# Minibinder design review: a polyketide cyclase

The target is a polyketide cyclase from Actinomycetota.

Target sequence: MRTLASVTRESSASPSAFYARWVDHDSWREWSPDTEWARVEGEVRRGARGILKPVGGPRTAFEISELEPDRVYTDVSRMPGARLTFRHEVEPTPGGSRLTVLVTLEGPLSWLWARTAFAGFERSVPADLDRLVALVEAVHAR

Starting binder sequence: DDDEIEEAIAAVNYAIDQYKELKASEDGGGDEDDYYYEEQLMYAILQALEAVVALLEDEDDDDD

Backbone model:
């Protein structure tokens, strides 16, 4: 198992504000510029399946593996020889929220994917989280 | 470096085997997720070949 990114941030916004963004797949392109689009088939629930289209890469099937309102959203993407897991967690703090995003990769081709398609995740995952925090805080300041 | 070359060879062999399995399955996948897997597989093959080339070029530069 490889850890591709592990990032923690603090925010003045509430945990529910971040969870609402994670389960709103149409909004992902607003803070993740490497995402062309993402969608879920039917209702967003644990076990729901979806498709994500990254910039410069092929469409990728995923499943929501963990879903805890206002606390956890995890998706797992399937690709040849590997599974990519994005675990998003938020917990309340006296000042608002603490956000953690953990990205891991498992499987016999993990080295290939980590070296190629996911080589930039160490930088892009934290940058996306910074964009999400800024976006959510801007909405709440209104 | 020998570990990286072994990983690259394994990735190429895996991609070849997956391609052969896909071609042997005349009915292919039954749903849209399986079609997306075929696109992912072609991308994986390209990435594996590019990785092999890059490793061979690095080894030549370092050894010269």
């Amino acid at each position: 198992m490889r850890t591709l990114a592990s990032v923690t941030r603090e925010s003045s916004a509430s945990p529910s504000a971040f969870y609402a963004r994670w389960v709103d797949h149409d909004s992902w392109r607003e803070w993740s510029p490497d995402t062309e689009w993402a969608r879920v088939e039917g209702e967003v629930r644990r076990g729901a399946r979806g498709i994500l289209k990254p910039v410069g890469g092929p469409r990728t099937a995923f499943e929501i593996s963990e879903l805890e309102p206002d606390r956890v959203y995890t998706d797992v993407s399937r690709m040849p020889g590997a599974r990519l897991t994005f675990r998003h967690e938020v917990e309340p703090t006296p000042g608002g929220s603490r956000l953690t995003v953990l990205v891991t990769l498992e499987g016999p081709l993990s080295w290939l994917w980590a070296r190629t398609a996911f080589a930039g995740f160490e930088r892009s995952v934290p940058a996306d989280l910074d964009r999400l925090v800024a976006l959510v805080e801007a909405v709440h300041a209104r | 470096d020998d570990d990286e070359i072994e990983e690259a060879i394994a990735a190429v062999n895996y991609a070849i085997d997956q391609y052969k399995e896909l071609k042997a399955s005349e009915d292919g996948g039954g749903d849209e997720d399986d079609y997306y897997y075929e696109e992912q597989l072609m991308y994986a093959i390209l990435q594996a070949l590019e990785a092999v080339v890059a490793l061979l070029e690095d080894e030549d530069d370092d050894d010269d």

All structures and mutation effects here are computed rather than measured, with each effect inferred from the predicted interface.

## Round 1: A51G

A51G, in the binder's second helix, ranks worse than the starting design, which remains the baseline. Ala51 only grazes target Leu112 and Arg115, yet the glycine variant cannot be placed reliably on the target. With so little contact to lose, the cost may come from glycine's tendency to loosen a helix.

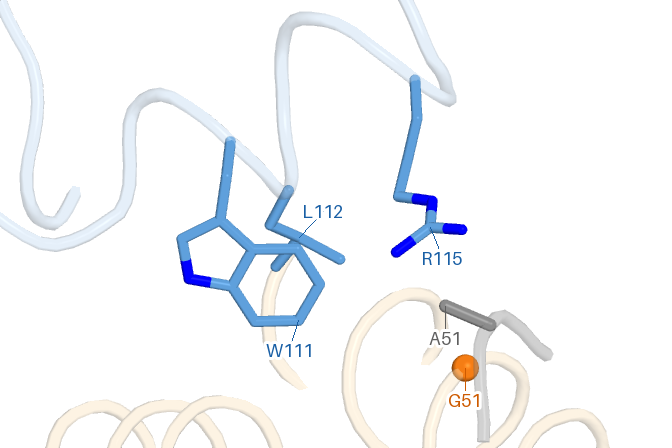
A51G with target Trp111, Leu112 and Arg115, showing the old side chain in gray, the new in orange and the target's residues in blue. The close-ups each come from a single predicted structure, whose polar contacts are dashed; some don't hold up in repeat predictions, and the text doesn't count them.

## Round 2: Y43F

Y43F is predicted to be tolerated, without a gain, so the baseline keeps tyrosine. Either ring reaches from the second helix to target Pro58 and Trp113, suggesting that the hydroxyl adds little.

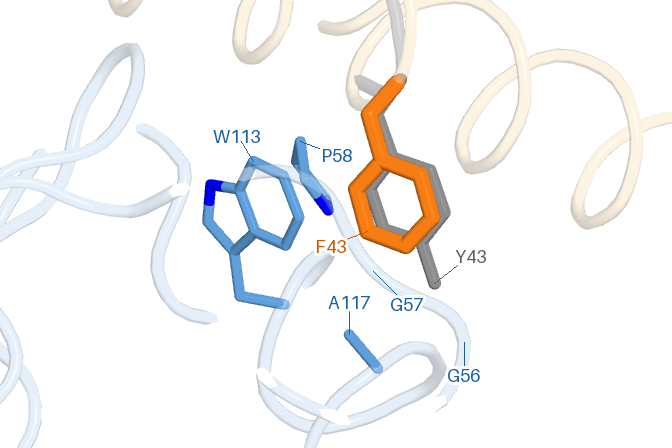
Y43F beside target Gly57, Pro58, Trp113 and Ala117.

## Round 3: L41F

Predicted binding is weaker with L41F, and the mutation is dropped. Leu41, on the second helix, rests against target Pro80, whereas phenylalanine leaves the binding arrangement uncertain. A larger, rigid ring may not fit the space beside that proline.

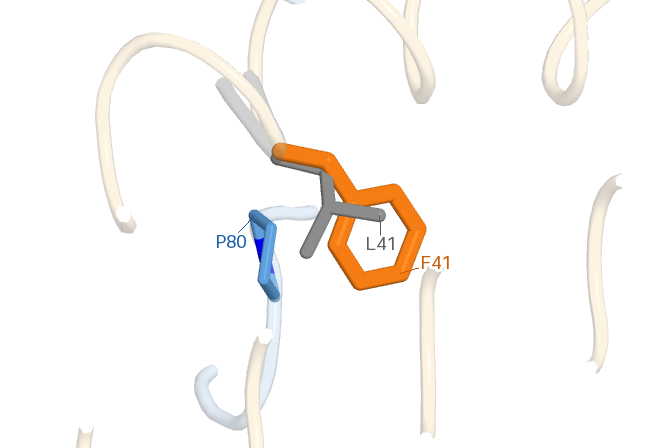
L41F next to target Pro80.

## Round 4: A44L

A44L ranks about level with the baseline and is not adopted. Ala44, on the second helix, contacts target Pro80 and Trp113, and leucine extends that reach to Leu109 and Leu112. Meanwhile binder Ala11 trades target Leu112 for Leu109, binder Ala48 loses Leu112, and binder Tyr43 gains target Ala117. The gains and losses may offset each other.

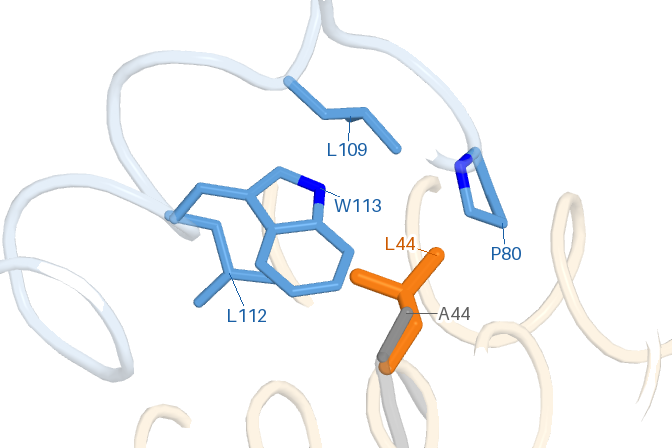
A44L among target Pro80, Leu109, Leu112 and Trp113.

## Round 5: Y37L

Y37L leaves predicted affinity about the same, and the baseline stands. Tyr37, on the second helix, lies against target Arg78 and Pro80, while leucine finds no consistent partner. The contacts do not explain why this loss is tolerated.

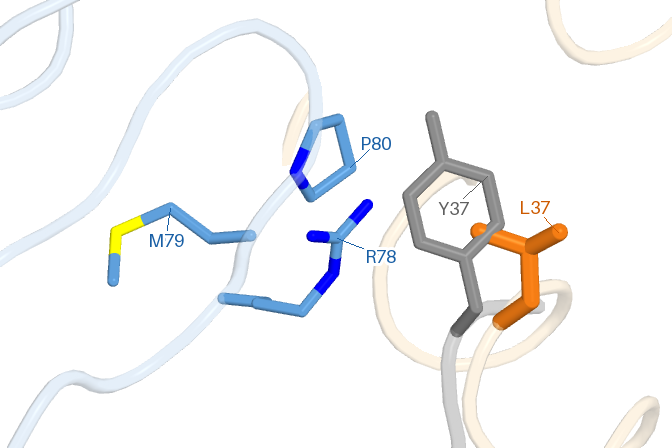
Y37L with target Arg78, Met79 and Pro80.

## Round 6: Y36F

The mutation Y36F is predicted to be neutral and is set aside. Phenylalanine preserves this second-helix position's packing against target Ile51 and Arg59, and binder Glu39 picks up target Pro58. The hydroxyl appears dispensable here too.

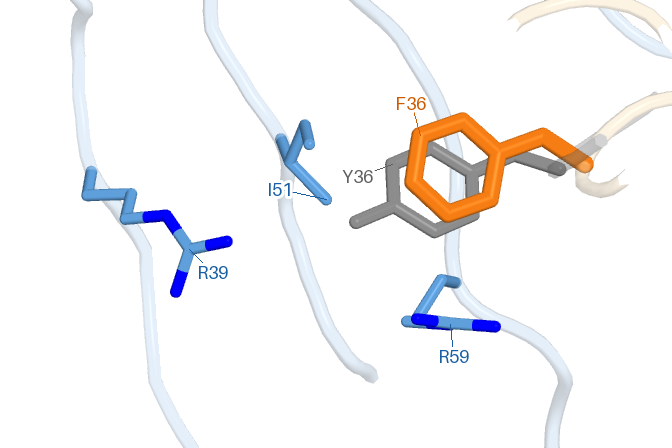
Y36F near target Arg39, Ile51 and Arg59.

## Round 7: Y37F

With Y37F, the ranking hardly moves, so tyrosine stays. The ring keeps target Pro80 but exchanges Arg78 for Met79, and binder Glu39 again gains target Pro58. One packing arrangement seems to substitute for the other.

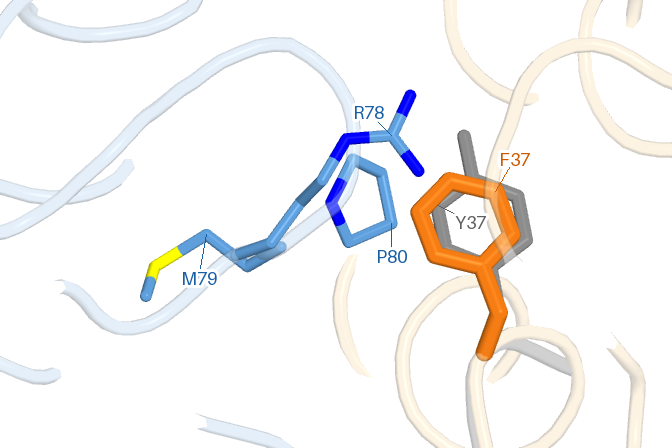
Y37F alongside target Arg78, Met79 and Pro80.

## Round 8: Y14N

Y14N is predicted to be damaging and is rejected. From the binder's first helix, Tyr14 covers target Gly81, Pro108 and Leu109. With asparagine, no dependable model of the complex emerges. A short, polar amide probably cannot replace a broad ring on this mostly nonpolar surface.

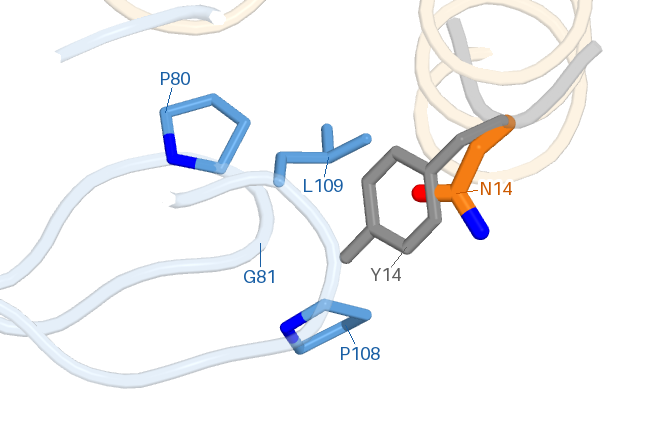
Y14N with target Pro80, Gly81, Pro108 and Leu109.

## Round 9: L41G

Predicted affinity decreases with L41G, so leucine is retained. Glycine removes the side chain that meets target Pro80, and the binder's placement becomes unreliable. Lost packing and a more flexible helix could both contribute.

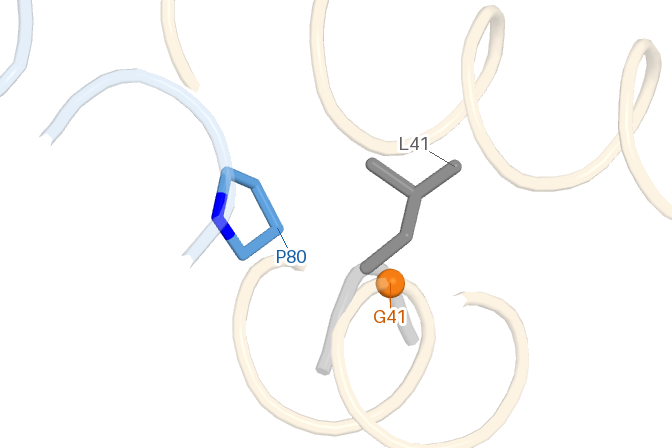
L41G beside target Pro80.

## Round 10: A11W

A11W ranks worse and is discarded. Ala11, on the first helix, sits against Leu112 in a target helix, while the tryptophan variant has no well-defined binding mode. The likely reason is that a space suited to a methyl group cannot take an indole ring.

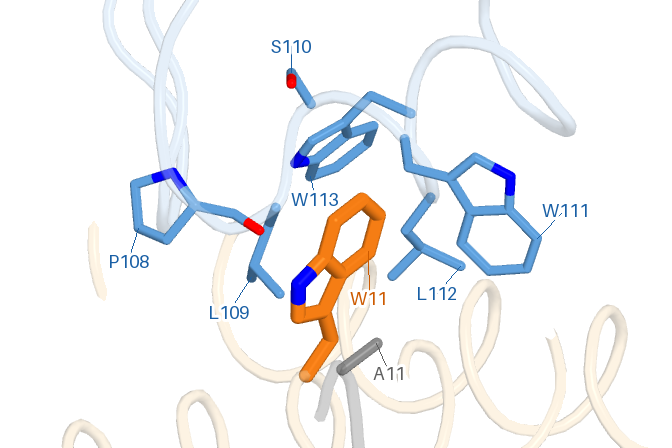
A11W facing the target stretch from Pro108 to Trp113.

## Round 11: Q40W

Q40W is predicted to be tolerated, but brings no gain and is not kept. Gln40, on the second helix, packs against target Pro58 and Pro80 and hydrogen-bonds to Thr60 and the Arg59 backbone. Tryptophan maintains these interactions and adds packing with target Thr60, Met79 and Trp113. The preserved hydrogen bonding may matter more than the extra surface.

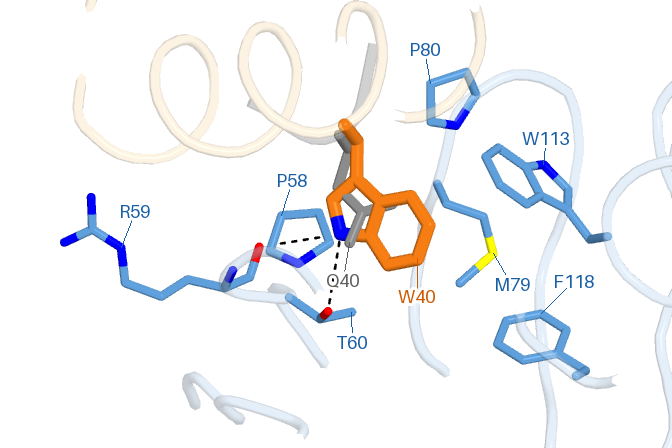
Q40W among target Pro58, Arg59, Thr60, Met79, Pro80 and Trp113.

## Round 12: E39K

E39K weakens predicted binding, and the baseline keeps glutamate. Glu39, on the second helix, forms a salt bridge with Arg59 in a target loop. Lysine reverses the charge, and the complex is no longer modelled with confidence, plausibly because attraction gives way to repulsion.

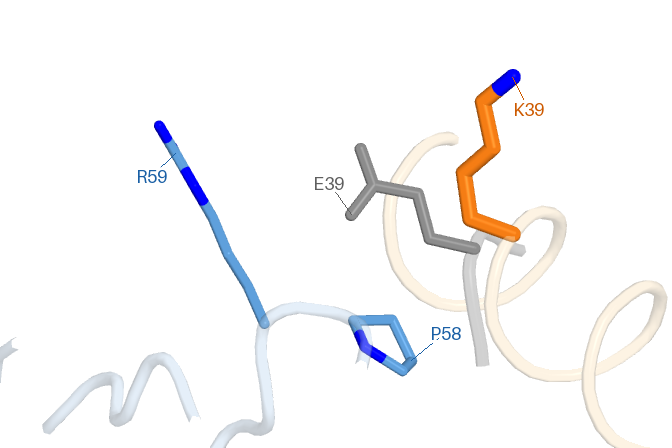
E39K near target Pro58 and Arg59.

## Round 13: A51Y

A51Y is predicted to be advantageous and enters the baseline. Where alanine scarcely reaches the target, tyrosine packs against target Trp111, Arg115 and Thr116 and hydrogen-bonds to Arg115. A ring with a polar tip appears well suited to this mixed aromatic and polar patch.

Elsewhere, binder Ala11 shifts from target Leu112 to Leu109, and binder Ala8 and Gln40 lose their packing with target Trp111 and Pro58, respectively. The new interactions seem to outweigh these losses.

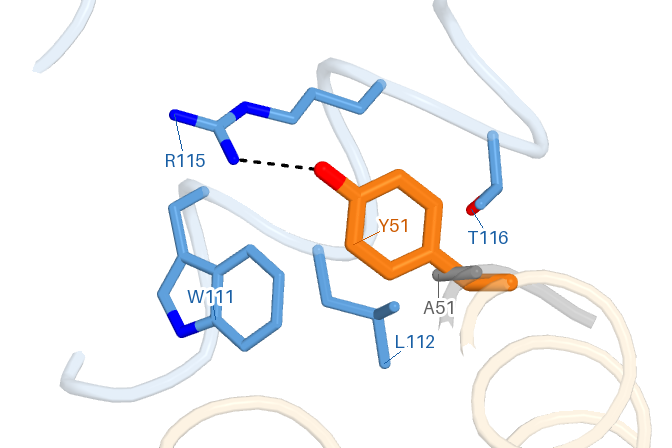
A51Y with target Trp111, Leu112, Arg115 and Thr116.

## Round 14: A44L

On the baseline containing Tyr51, A44L increases predicted affinity and is carried forward. Leucine keeps target Pro80 and Trp113 and adds Leu109, while binder Ala48 loses its packing with target Leu112. Better filling of this hydrophobic patch is a plausible explanation.

The same mutation is neutral in round 4, and the two backgrounds differ only by A51Y. Its predicted benefit therefore depends on that tyrosine, although the contacts do not settle why.

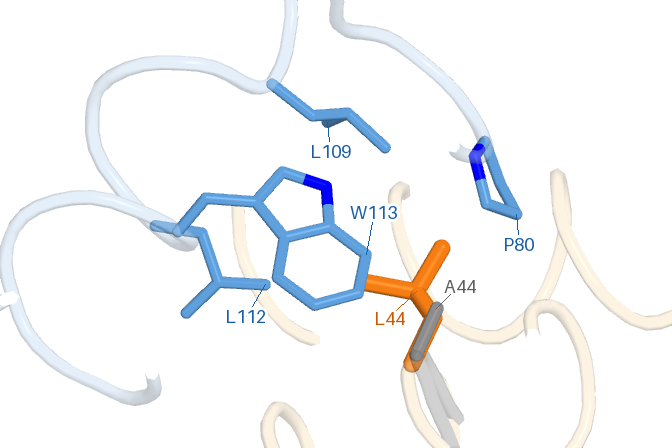
A44L surrounded by target Pro80, Leu109, Leu112 and Trp113.

## Round 15: Y37W

Predicted binding is stronger with Y37W, which joins the baseline. In this background, both tyrosine and tryptophan contact target Arg78, Met79 and Pro80, so no new partner explains the gain. The larger indole may cover those residues more fully, something the smaller leucine and phenylalanine, neutral in the starting design, would not offer.

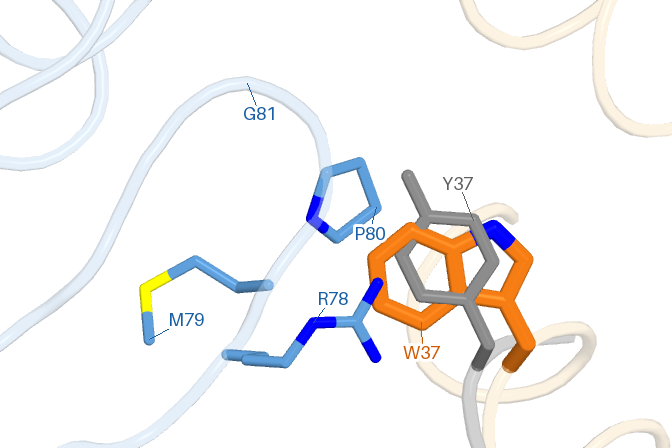
Y37W along target Arg78, Met79, Pro80 and Gly81.

## Round 16: L41V

L41V ranks far worse and is rejected. The shorter valine only brushes target Pro80. Binder Glu4 also loses a salt bridge to target Arg115, and binder Tyr51 loses target Thr116, although binder Tyr14 gains target Gly81. Valine's limited reach and lower helix preference may unsettle the wider interface. Since phenylalanine and glycine also rank worse, the site appears to favor leucine's particular shape.

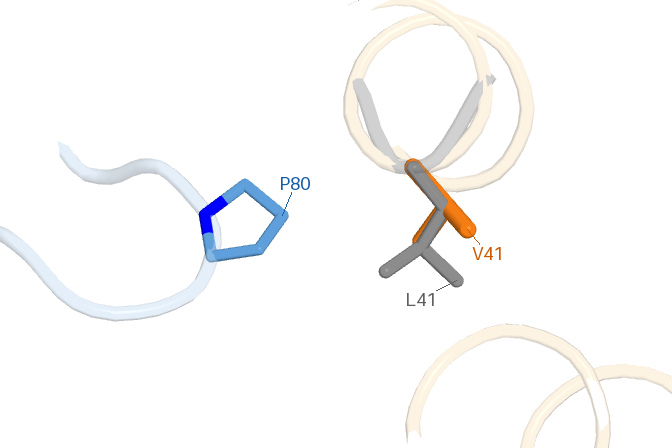
L41V with target Pro80.

## Round 17: A48G

A48G makes little difference to predicted binding, so alanine remains. Either residue, on the second helix, only skims target Leu112. Binder Leu44 moves from target Leu109 to Leu112, binder Tyr35 loses target Arg59, and binder Gln47 loses its hydrogen bond to the backbone of target Ala117. Position 48 seems to contribute little directly, though it is unclear why the other losses carry no evident cost.

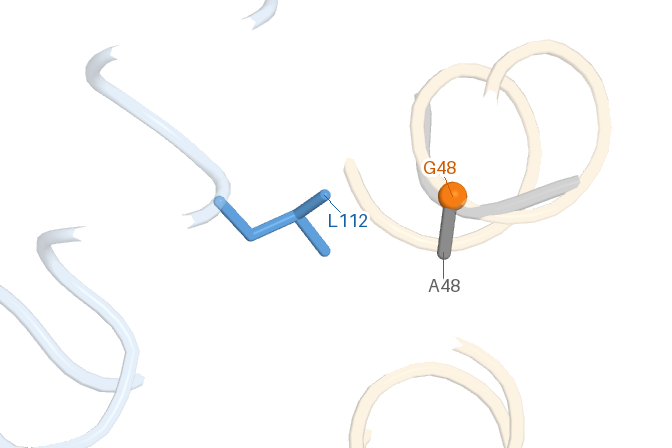
A48G next to target Leu112.

## Round 18: Q40D

Predicted affinity decreases sharply with Q40D, and glutamine stays. In the baseline, Gln40 contacts target Pro58 and Pro80 and hydrogen-bonds to Thr60 and the Arg59 backbone. Aspartate retains only Pro80. Glutamine and tryptophan both have reach and a side-chain hydrogen-bond donor, whereas the shorter aspartate lacks a donor and may leave an unpaired charge in the interface.

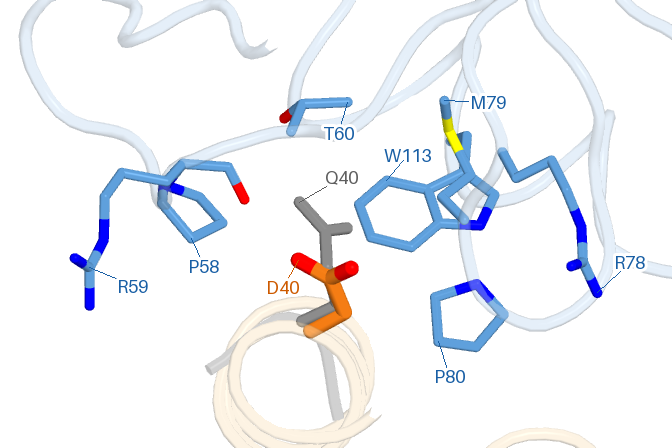
Q40D amid target Pro58, Arg59, Thr60 and Pro80.

## Round 19: Y36I

Y36I ranks better and becomes the baseline. Isoleucine packs against target Ile51 and Arg59, as tyrosine does. Nearby, binder Glu32 gains salt bridges to target Arg39 and Arg59, while binder Tyr35 and Gln40 lose packing with target Arg59 and Pro58, respectively. Since phenylalanine is neutral in the starting design, the benefit may come from removing the bulky ring and letting Glu32 approach the arginines.

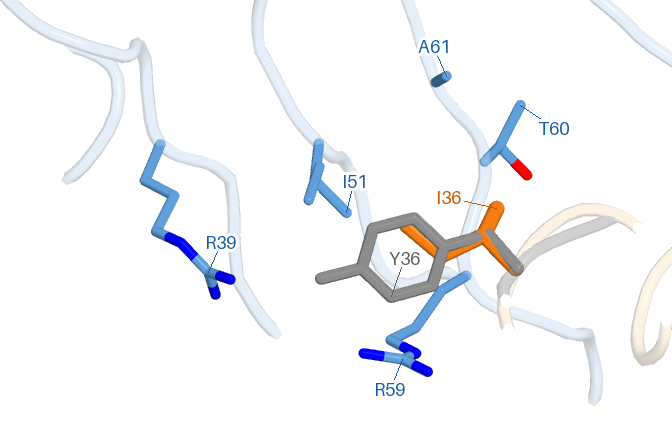
Y36I with target Arg39, Ile51, Arg59, Thr60 and Ala61.

## The design with Y36I, Y37W, A44L and A51Y

The best design overall combines these four mutations. It ranks far better than the start, and its interface is predicted with confidence.

Final binder sequence: DDDEIEEAIAAVNYAIDQYKELKASEDGGGDEDDYIWEEQLMYLILQALEYVVALLEDEDDDDD

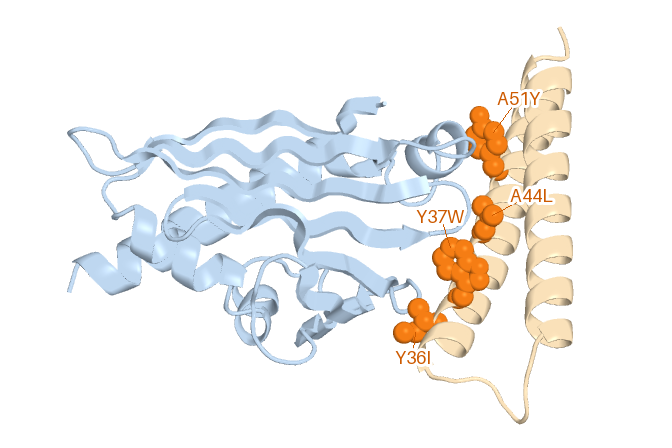
The final complex, with the target in pale blue, the binder in pale orange and the side chains from Y36I, Y37W, A44L and A51Y as orange spheres.

## What this target wants from a binder

The predictions favor hydrophobic packing around target Pro80, Leu109 and Trp113, supplied mainly by the binder's second helix. On the binder, that means leucine at 41, tryptophan at 37 and, with Tyr51 present, leucine at 44. Tyrosine and phenylalanine serve about equally at 43, and Tyr14 adds aromatic cover from the first helix. Binder Tyr51 extends the interface to target Trp111, Arg115 and Thr116, combining ring packing with a hydrogen bond.

Around target Arg59 and Thr60, the predictions favor an acidic residue at binder position 39, a long hydrogen-bond donor at 40 and a compact hydrophobic residue at 36. Binder Glu4, Glu32 and Gln47 also make polar contacts, but no mutation tests their importance.

The predictions argue most strongly against valine at binder position 41 and aspartate at 40. They also disfavor glycine or phenylalanine at 41, tryptophan at 11, asparagine at 14, lysine at 39 and glycine at 51. A neutral mutation can be worth retrying once the baseline changes, as A44L shows.